Q: The target is the polymerase nucleotidyl transferase domain-containing protein from Schaalia cardiffensis, and the binder is a nanobody of 124 residues. Here are the two sequences.
Target: MSTSTHLTPPVVMGEIMSRADEVRAIVRAHHGTGKIAVFGSQVTGKATKESDIDLLVEFGEGTSLLDVVAAEAELSELFGRPVDIMSFRASGYAADHARRQAVLLV
Starting binder: QVQLQQSGGGLVQAGGSLRLSCAASGRPLSDFNTGWFRQAPGKEREFVGGIHGLYGAPTYADSVRGRFTISRDDAKATVYLQMNSLKPEDTAVYYCATDLGLRTKYREEYFDIWGQGTQVTVSS

A model of the two together, with the target as the first chain:
Amino acid sequence: MSTSTHLTPPVVMGEIMSRADEVRAIVRAHHGTGKIAVFGSQVTGKATKESDIDLLVEFGEGTSLLDVVAAEAELSELFGRPVDIMSFRASGYAADHARRQAVLLV
Amino acid sequence: QVQLQQSGGGLVQAGGSLRLSCAASGRPLSDFNTGWFRQAPGKEREFVGGIHGLYGAPTYADSVRGRFTISRDDAKATVYLQMNSLKPEDTAVYYCATDLGLRTKYREEYFDIWGQGTQVTVSS
Repeated sequence: MSTSTHLTPPVVMGEIMSRADEVRAIVRAHHGTGKIAVFGSQVTGKATKESDIDLLVEFGEGTSLLDVVAAEAELSELFGRPVDIMSFRASGYAADHARRQAVLLV
Repeated sequence: QVQLQQSGGGLVQAGGSLRLSCAASGRPLSDFNTGWFRQAPGKEREFVGGIHGLYGAPTYADSVRGRFTISRDDAKATVYLQMNSLKPEDTAVYYCATDLGLRTKYREEYFDIWGQGTQVTVSS
């Protein structure tokens, strides 16, 4: 595939990073530890205006699936587009790849 | 690398029960979500249900809720789909698949590794 001028990243990495405190606050309200990273198309430069924001998030003990889903919903509201969370605790090959490409929210 | 081996399936009369198995090799079940999908002749593949690897929480499509149950045996690295009160419209090829990203949504595109499929036929 040749490079295309039709790839339009409507939420750029800089915008995500500039809101790091807001993102951490939402995640912490749902038992997140505060360790968060961006991966996927926003990092590789392949994002389109329909692309989700992919986040690696570490959640603490006692976190339920409902907590994670709620955090996703609130983060999606913040950015005006879908946010999908992958757990930092995932230990599969794809998760290891995601962690290696990811950019930490500092 | 995860490999999936499906078993179970077959022909059953309406109202009957079947139990499908999805045995994973290579990794513990907590490393990935396991989802069940089915495809009837002439129809799009659809989500049936799944179980989150990390949280152990099952999720079901509305069409099977109350009739199908997902469970797992960590020692055997096997996920089960118990299908009760089967109807002719449950006739399909059933697939198990794994989501190594441990996502919260069961979108087909999140599933990296797929079982070979098993036929379930429910006669009237």
How does the starting design sit on the target?

A: Both are numbered sequentially along the chain shown. The structures and binding effects discussed here are computed by models, not measured in experiments.

In the modelled complex, the binder's CDR2 and CDR3 do most of the work. The target offers an acidic patch (D52, D54, E72 and D84) beside a greasier helix surface (L65, V68 and V69). From CDR3, binder R103 pairs with target D54, K105 with E72 and D84, and R107 with D52 and D84. Binder T104 lies against L65, V68 and V69 and hydrogen-bonds to E72, while Y110 hydrogen-bonds to D84. From CDR2, binder Y55 covers T63, L65 and V68, and L54 rests on R89. This design is the first incumbent, and a substitution is kept only if it beats the incumbent.

Q: Take K to Q at position 105, in CDR3. What does it do?

A: It is expected to be a weaker binder, so K105 stays. K105 forms salt bridges with target E72 and D84. Q is polar but uncharged, so it cannot replace them, which probably explains the drop. The model does not place Q105 with confidence.

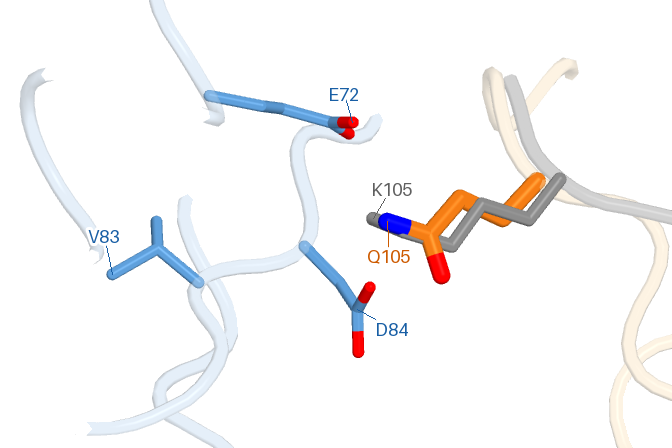
K to Q at position 105 of the binder, with target residues E72, V83 and D84; the old side chain is gray, the new one orange and the target blue. Each close-up shows one of several predicted models, with close polar atoms joined by dashes; the description keeps to bonds found in a majority of the models.

Q: And R to S at position 103, also in CDR3?

A: This substitution is predicted to be very harmful, and the incumbent stands. R103 makes a salt bridge with target D54. S is short and neutral, so that charge pairing is no longer possible, a likely reason for the large loss. Where S103 settles is uncertain.

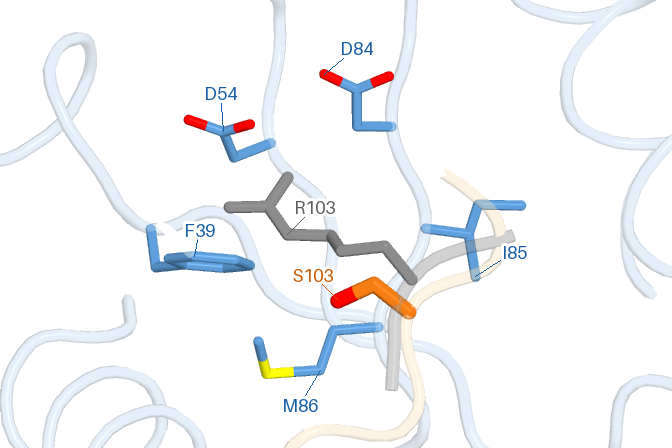
R to S at position 103 of the binder, near target residues F39, D54, D84, I85 and M86.

Q: What about Y to N at position 110, near the end of CDR3?

A: The design is inferior by the score, and Y110 is retained. Y110 hydrogen-bonds to target D84, whereas N110 holds no steady contact with the target. Binder R103 now leans on D84, but that does not make up the difference. N is also polar, so its smaller size may be what costs it the contact.

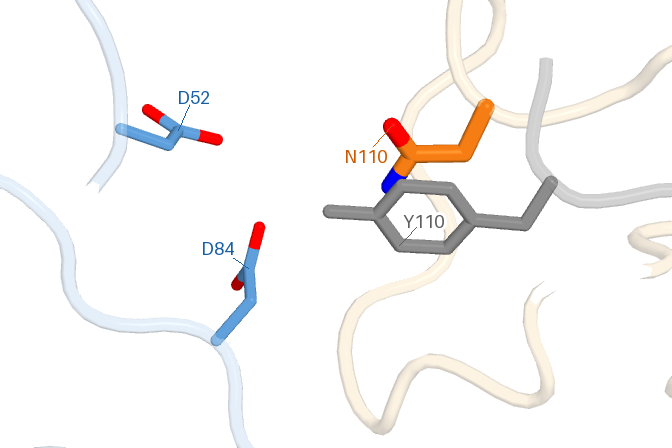
Y to N at position 110 of the binder, near target residues D52 and D84.

Q: Now four CDR3 substitutions together: L to F at position 100, T to E at 104, K to R at 105 and Y to V at 110.

A: The combination is expected to reduce affinity by a wide margin, and none of it is carried forward. In the incumbent, L100 only grazes target A90 and A95, T104 lies on the helix surface and hydrogen-bonds to E72, K105 pairs with E72 and D84, and Y110 hydrogen-bonds to D84. None of the four replacements has a reliable placement. One plausible problem is E104, which brings a negative charge towards the target's own E72. Because the four were changed together, the loss cannot be assigned to any one of them.

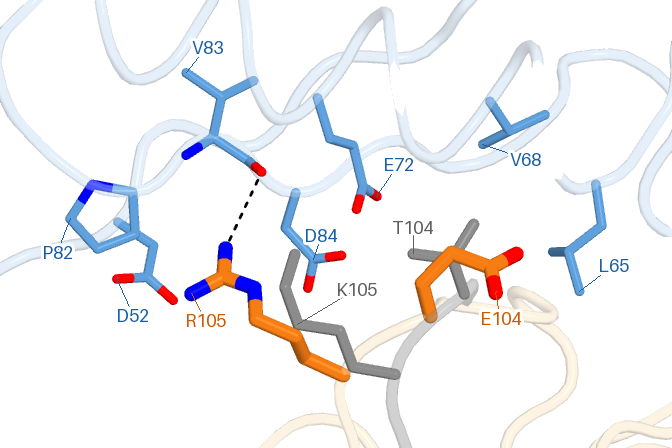
T to E at position 104 and K to R at position 105 of the binder, near target residues L65, V68, E72 and D84.

Q: Another set of four: D to P at position 31 in CDR1, L to Y at 54 and Y to H at 55 in CDR2, and K to I at 105 in CDR3.

A: This design is predicted to impair binding severely, so the incumbent is unchanged. D31 merely brushes target S91, L54 rests on R89, Y55 covers T63, L65 and V68, and K105 pairs with E72 and D84. The new side chains are not confidently placed. I105 has no charge to offer the two acids, which probably contributes, but the shares of the other three cannot be separated.

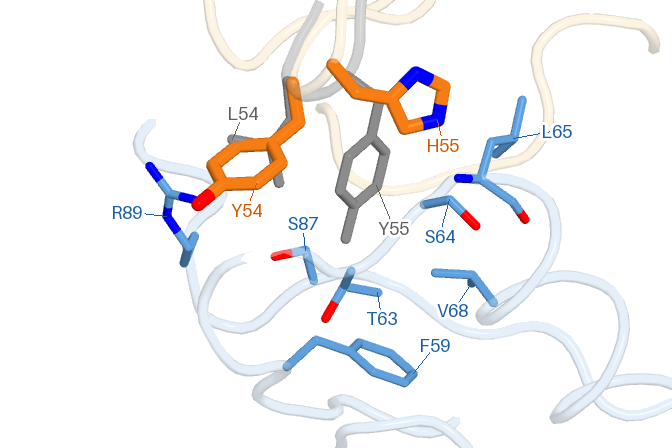
L to Y at position 54 and Y to H at position 55 of the binder, laid onto the earlier design's pose, near target residues T63, L65, V68 and R89.

Q: Try position 55 alone, Y to F.

A: F55 is predicted to be harmful, and Y55 remains. Y55 lies over target T63, L65 and V68, and F keeps the aromatic ring while losing only the hydroxyl. That suggests the polar group matters here, although the listed contacts show no hydrogen bond from it. The pose of F55 is too uncertain to settle the point.

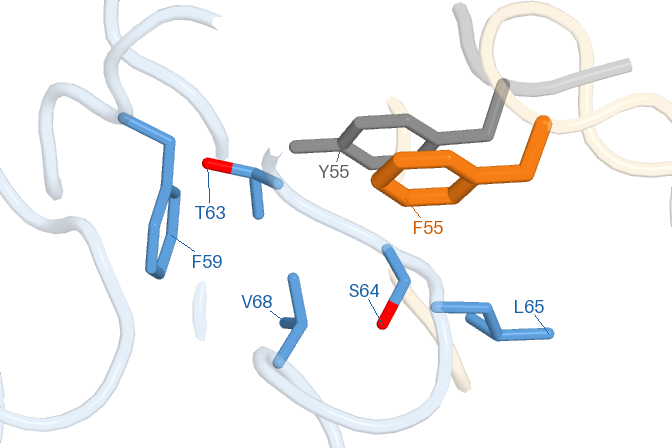
Y to F at position 55 of the binder, near target residues T63, S64, L65 and V68.

Q: At position 100 in CDR3, L to I?

A: The result is a weaker binder by prediction, and L100 is kept. The old side chain only grazes target A90 and A95, while I100 sits more firmly against G92, A94 and A95. More contact comes with a worse ranking, so the contacts do not explain this one.

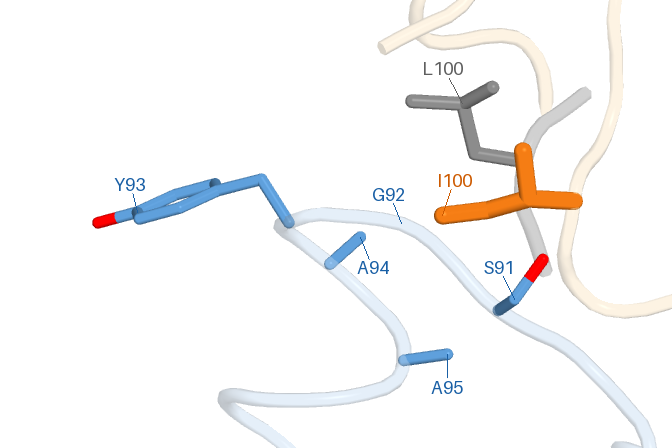
L to I at position 100 of the binder, near target residues S91, G92, Y93, A94 and A95.

Q: Same position, L to E?

A: This one is predicted to improve binding, and E100 joins the incumbent. L100 has only slight contact with target A90 and A95. E100 is also lightly engaged, skimming A90, S91, G92, Y93 and A94. A charged, polar side chain may simply suit this exposed loop edge better than a greasy one, but the contacts are too faint to prove it.

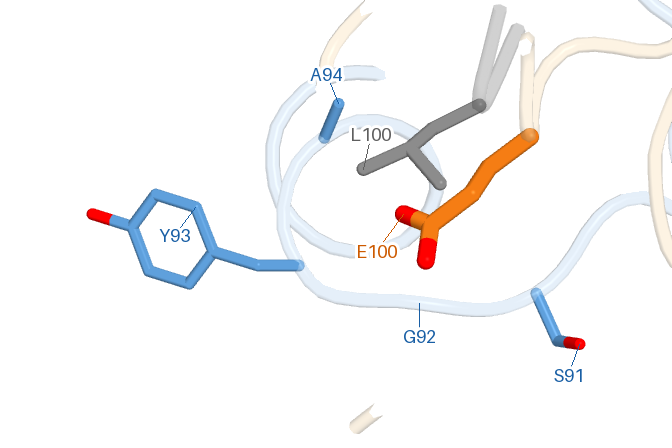
L to E at position 100 of the binder, near target residues S91, G92, Y93 and A94.

Q: With E100 in place, consider H to Y at position 52 in CDR2.

A: Y52 is expected to be a much weaker binder, and H52 stays. H52 just reaches target L65, and the model gives no dependable position for Y52. The larger ring may not fit among its neighbours as they stand, though that is only an inference.

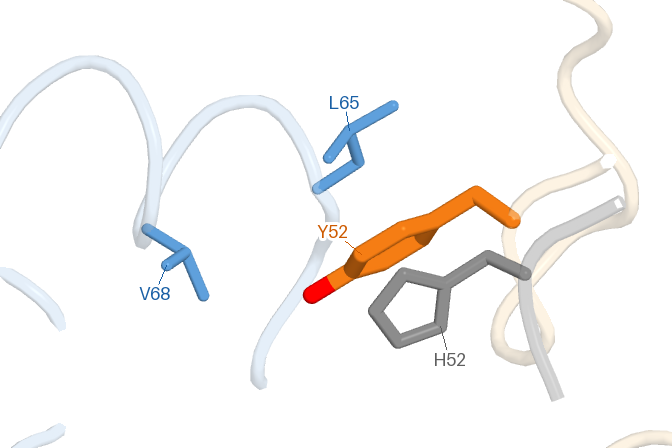
H to Y at position 52 of the binder, near target residues L65 and V68.

Q: What of G to S at position 101 in CDR3?

A: It is inferior by the score, and G101 is retained. The backbone of G101 hydrogen-bonds with the backbone of target S87. In the variant that bond is gone and S101 touches M86 instead. Contacts elsewhere go too: binder R27 with S91, L54 with R89 and L102 with S87. Even a small added side chain seems to disturb this close approach.

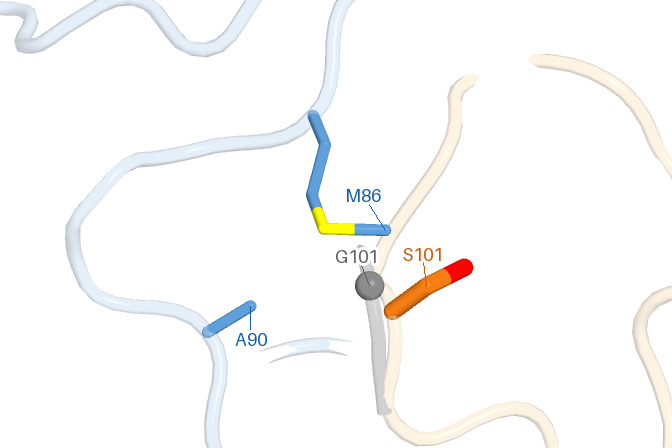
G to S at position 101 of the binder, near target residues M86 and A90.

Q: Back to position 55, Y to I?

A: Binding is predicted to be strongly impaired, so Y55 holds its place. Y55 covers target T63, S64, L65 and V68. I is greasy but has neither an aromatic ring nor a polar group, and losing both is a reasonable explanation. I55 itself is not placed reliably.

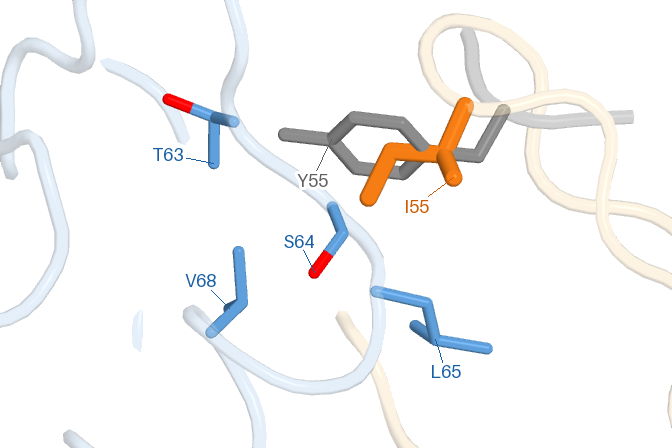
Y to I at position 55 of the binder, near target residues T63, S64, L65 and V68.

Q: Four together: H to Y at position 52, Y to W at 55 and P to T at 58, all in CDR2, with E to L at 108 in CDR3.

A: The set is superior by the score, and all four become part of the incumbent. Y52 now lies against target L65, which H52 only grazed. W55 still covers S64, L65 and V68, and its side chain adds a hydrogen bond to the backbone of T63. Positions 58 and 108 have no steady target contact before or after. Binder R103 gains contact with M86, while L54 loses R89. The larger aromatic surface over L65 may help, but Y52 alone ranked far worse, so the gain belongs to the combination.

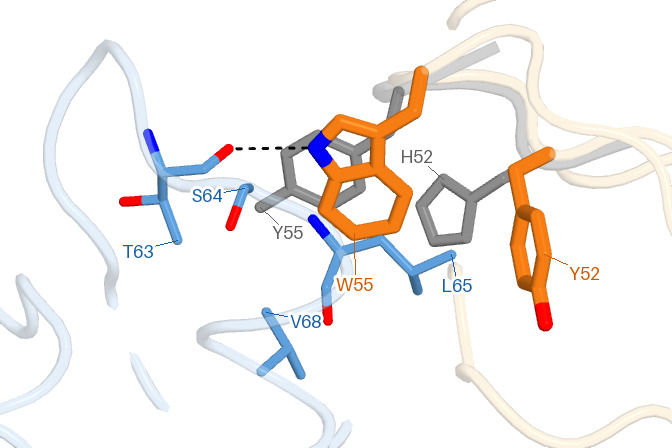
H to Y at position 52 and Y to W at position 55 of the binder, near target residues T63, S64, L65 and V68.

Q: Next, Y to F at position 106 in CDR3.

A: F106 is expected to enhance affinity, and it is carried forward. Neither Y106 nor F106 holds a steady contact with the target, so the interface does not show why. The substitution removes just one hydroxyl, and any benefit may come from within the binder.

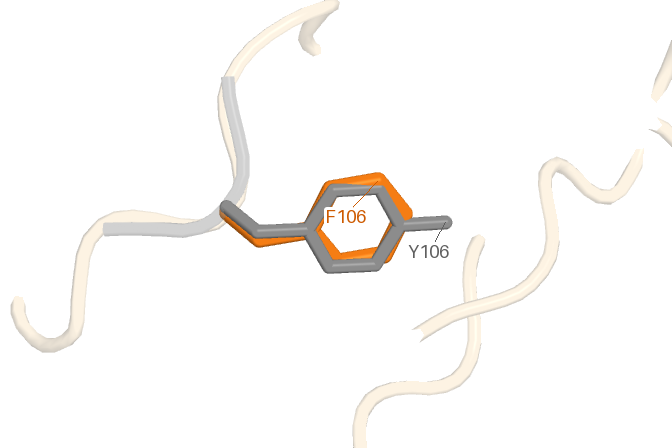
Y to F at position 106 of the binder, with no target residue close enough to be drawn.

Q: E to D at position 100?

A: The substitution is predicted to be harmful, so E100 remains. E100 skims target A90, S91, G92 and Y93. D100 appears better engaged, resting on G92 and hydrogen-bonding to the backbone of Y93, yet it ranks lower. The charge is the same and the side chain shorter, so length may matter, but the contacts alone would not foretell this result.

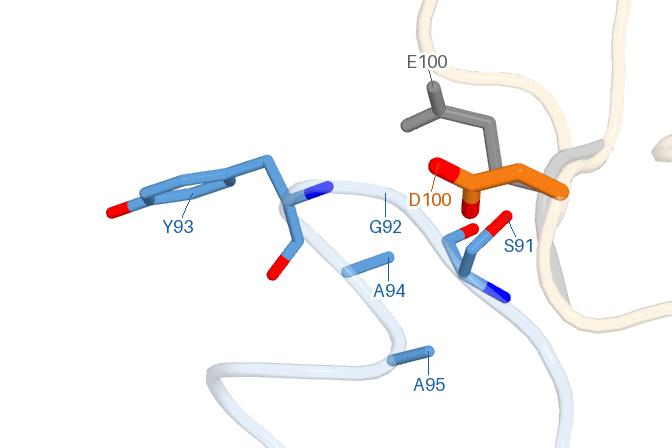
E to D at position 100 of the binder, near target residues S91, G92, Y93, A94 and A95.

Q: And G to K at position 101?

A: K101 is predicted to be a far weaker binder, and G101 stays. G101 sits lightly against target M86, S87 and A90. A long side chain probably has no room at such a close approach, and the model finds no trustworthy position for it.

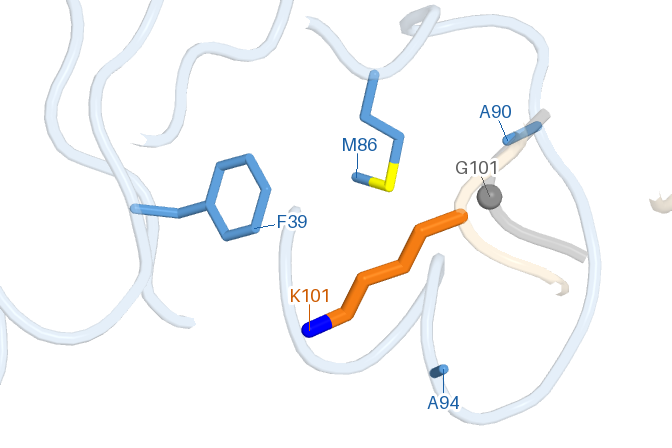
G to K at position 101 of the binder, near target residues F39, M86, A90 and A94.

Q: K to Y at position 105?

A: Affinity is expected to fall sharply, and K105 is kept. Y105 still touches target E72 and D84, but the salt bridges to them are gone. Contact without a positive charge appears to be a poor substitute beside two acids.

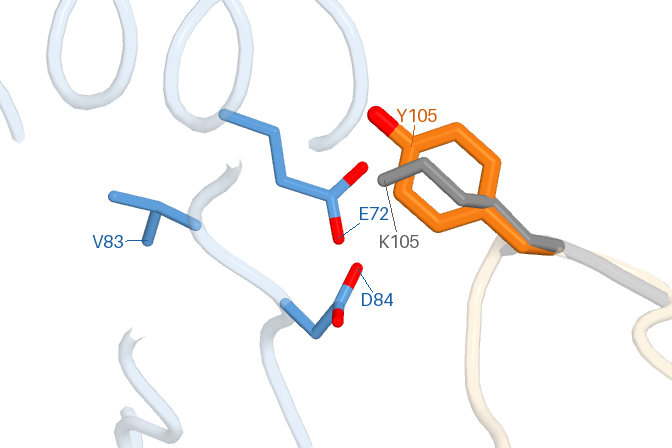
K to Y at position 105 of the binder, near target residues E72, V83 and D84.

Q: D to L at position 112, late in CDR3?

A: This swap is predicted to be harmless, ranking about level with the incumbent, so D112 is left in place. Both D112 and L112 only graze target A94. With so little contact at stake, a neutral result is unsurprising.

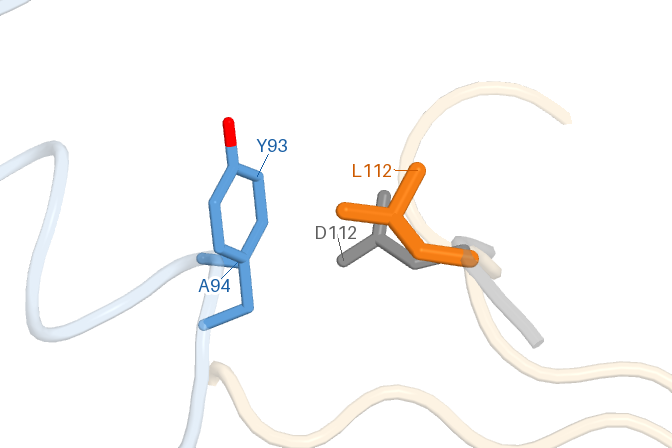
D to L at position 112 of the binder, near target residues Y93 and A94.

Q: Which design is the overall best, and what does this target want from a binder?

A: The best is the incumbent carrying Y52, W55, T58, E100, F106 and L108. It ranks far above the starting design, with moderate confidence in its predicted interface.
Final binder: QVQLQQSGGGLVQAGGSLRLSCAASGRPLSDFNTGWFRQAPGKEREFVGGIYGLWGATTYADSVRGRFTISRDDAKATVYLQMNSLKPEDTAVYYCATDEGLRTKFRLEYFDIWGQGTQVTVSS

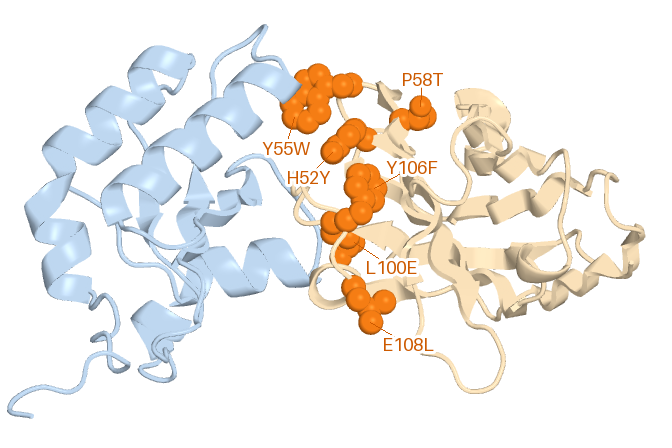
The whole final complex, with the target in pale blue, the binder in pale orange and the side chains that differ from the start as orange spheres.

The predictions favor positive charge facing the acidic patch. K105 pairs with target E72 and D84, and neutral Q or Y there ranks lower; R was tried only within a losing set, so it remains unjudged. R103 pairs with D54, and S is a poor replacement. R107 bridges D52 and D84 but was never varied. Y110 is worth keeping for its hydrogen bond to D84, since N loses it.

Over target T63, L65 and V68, position 55 favors an aromatic side chain with a polar group: Y outranks F and I, and W succeeds alongside Y52, T58 and L108. Y52 is favored only in that company. T104 spans the greasy helix and E72, but its one replacement, E, came in a losing group.

G101 should stay small, as both S and K rank lower. At position 100, E is favored over L and D, for reasons the contacts leave open. F106 helps without touching the target, and D112 looks free to change. What to avoid, then, is losing positive charge near the acids, adding bulk at G101, and trusting extra contacts alone as a sign of better binding.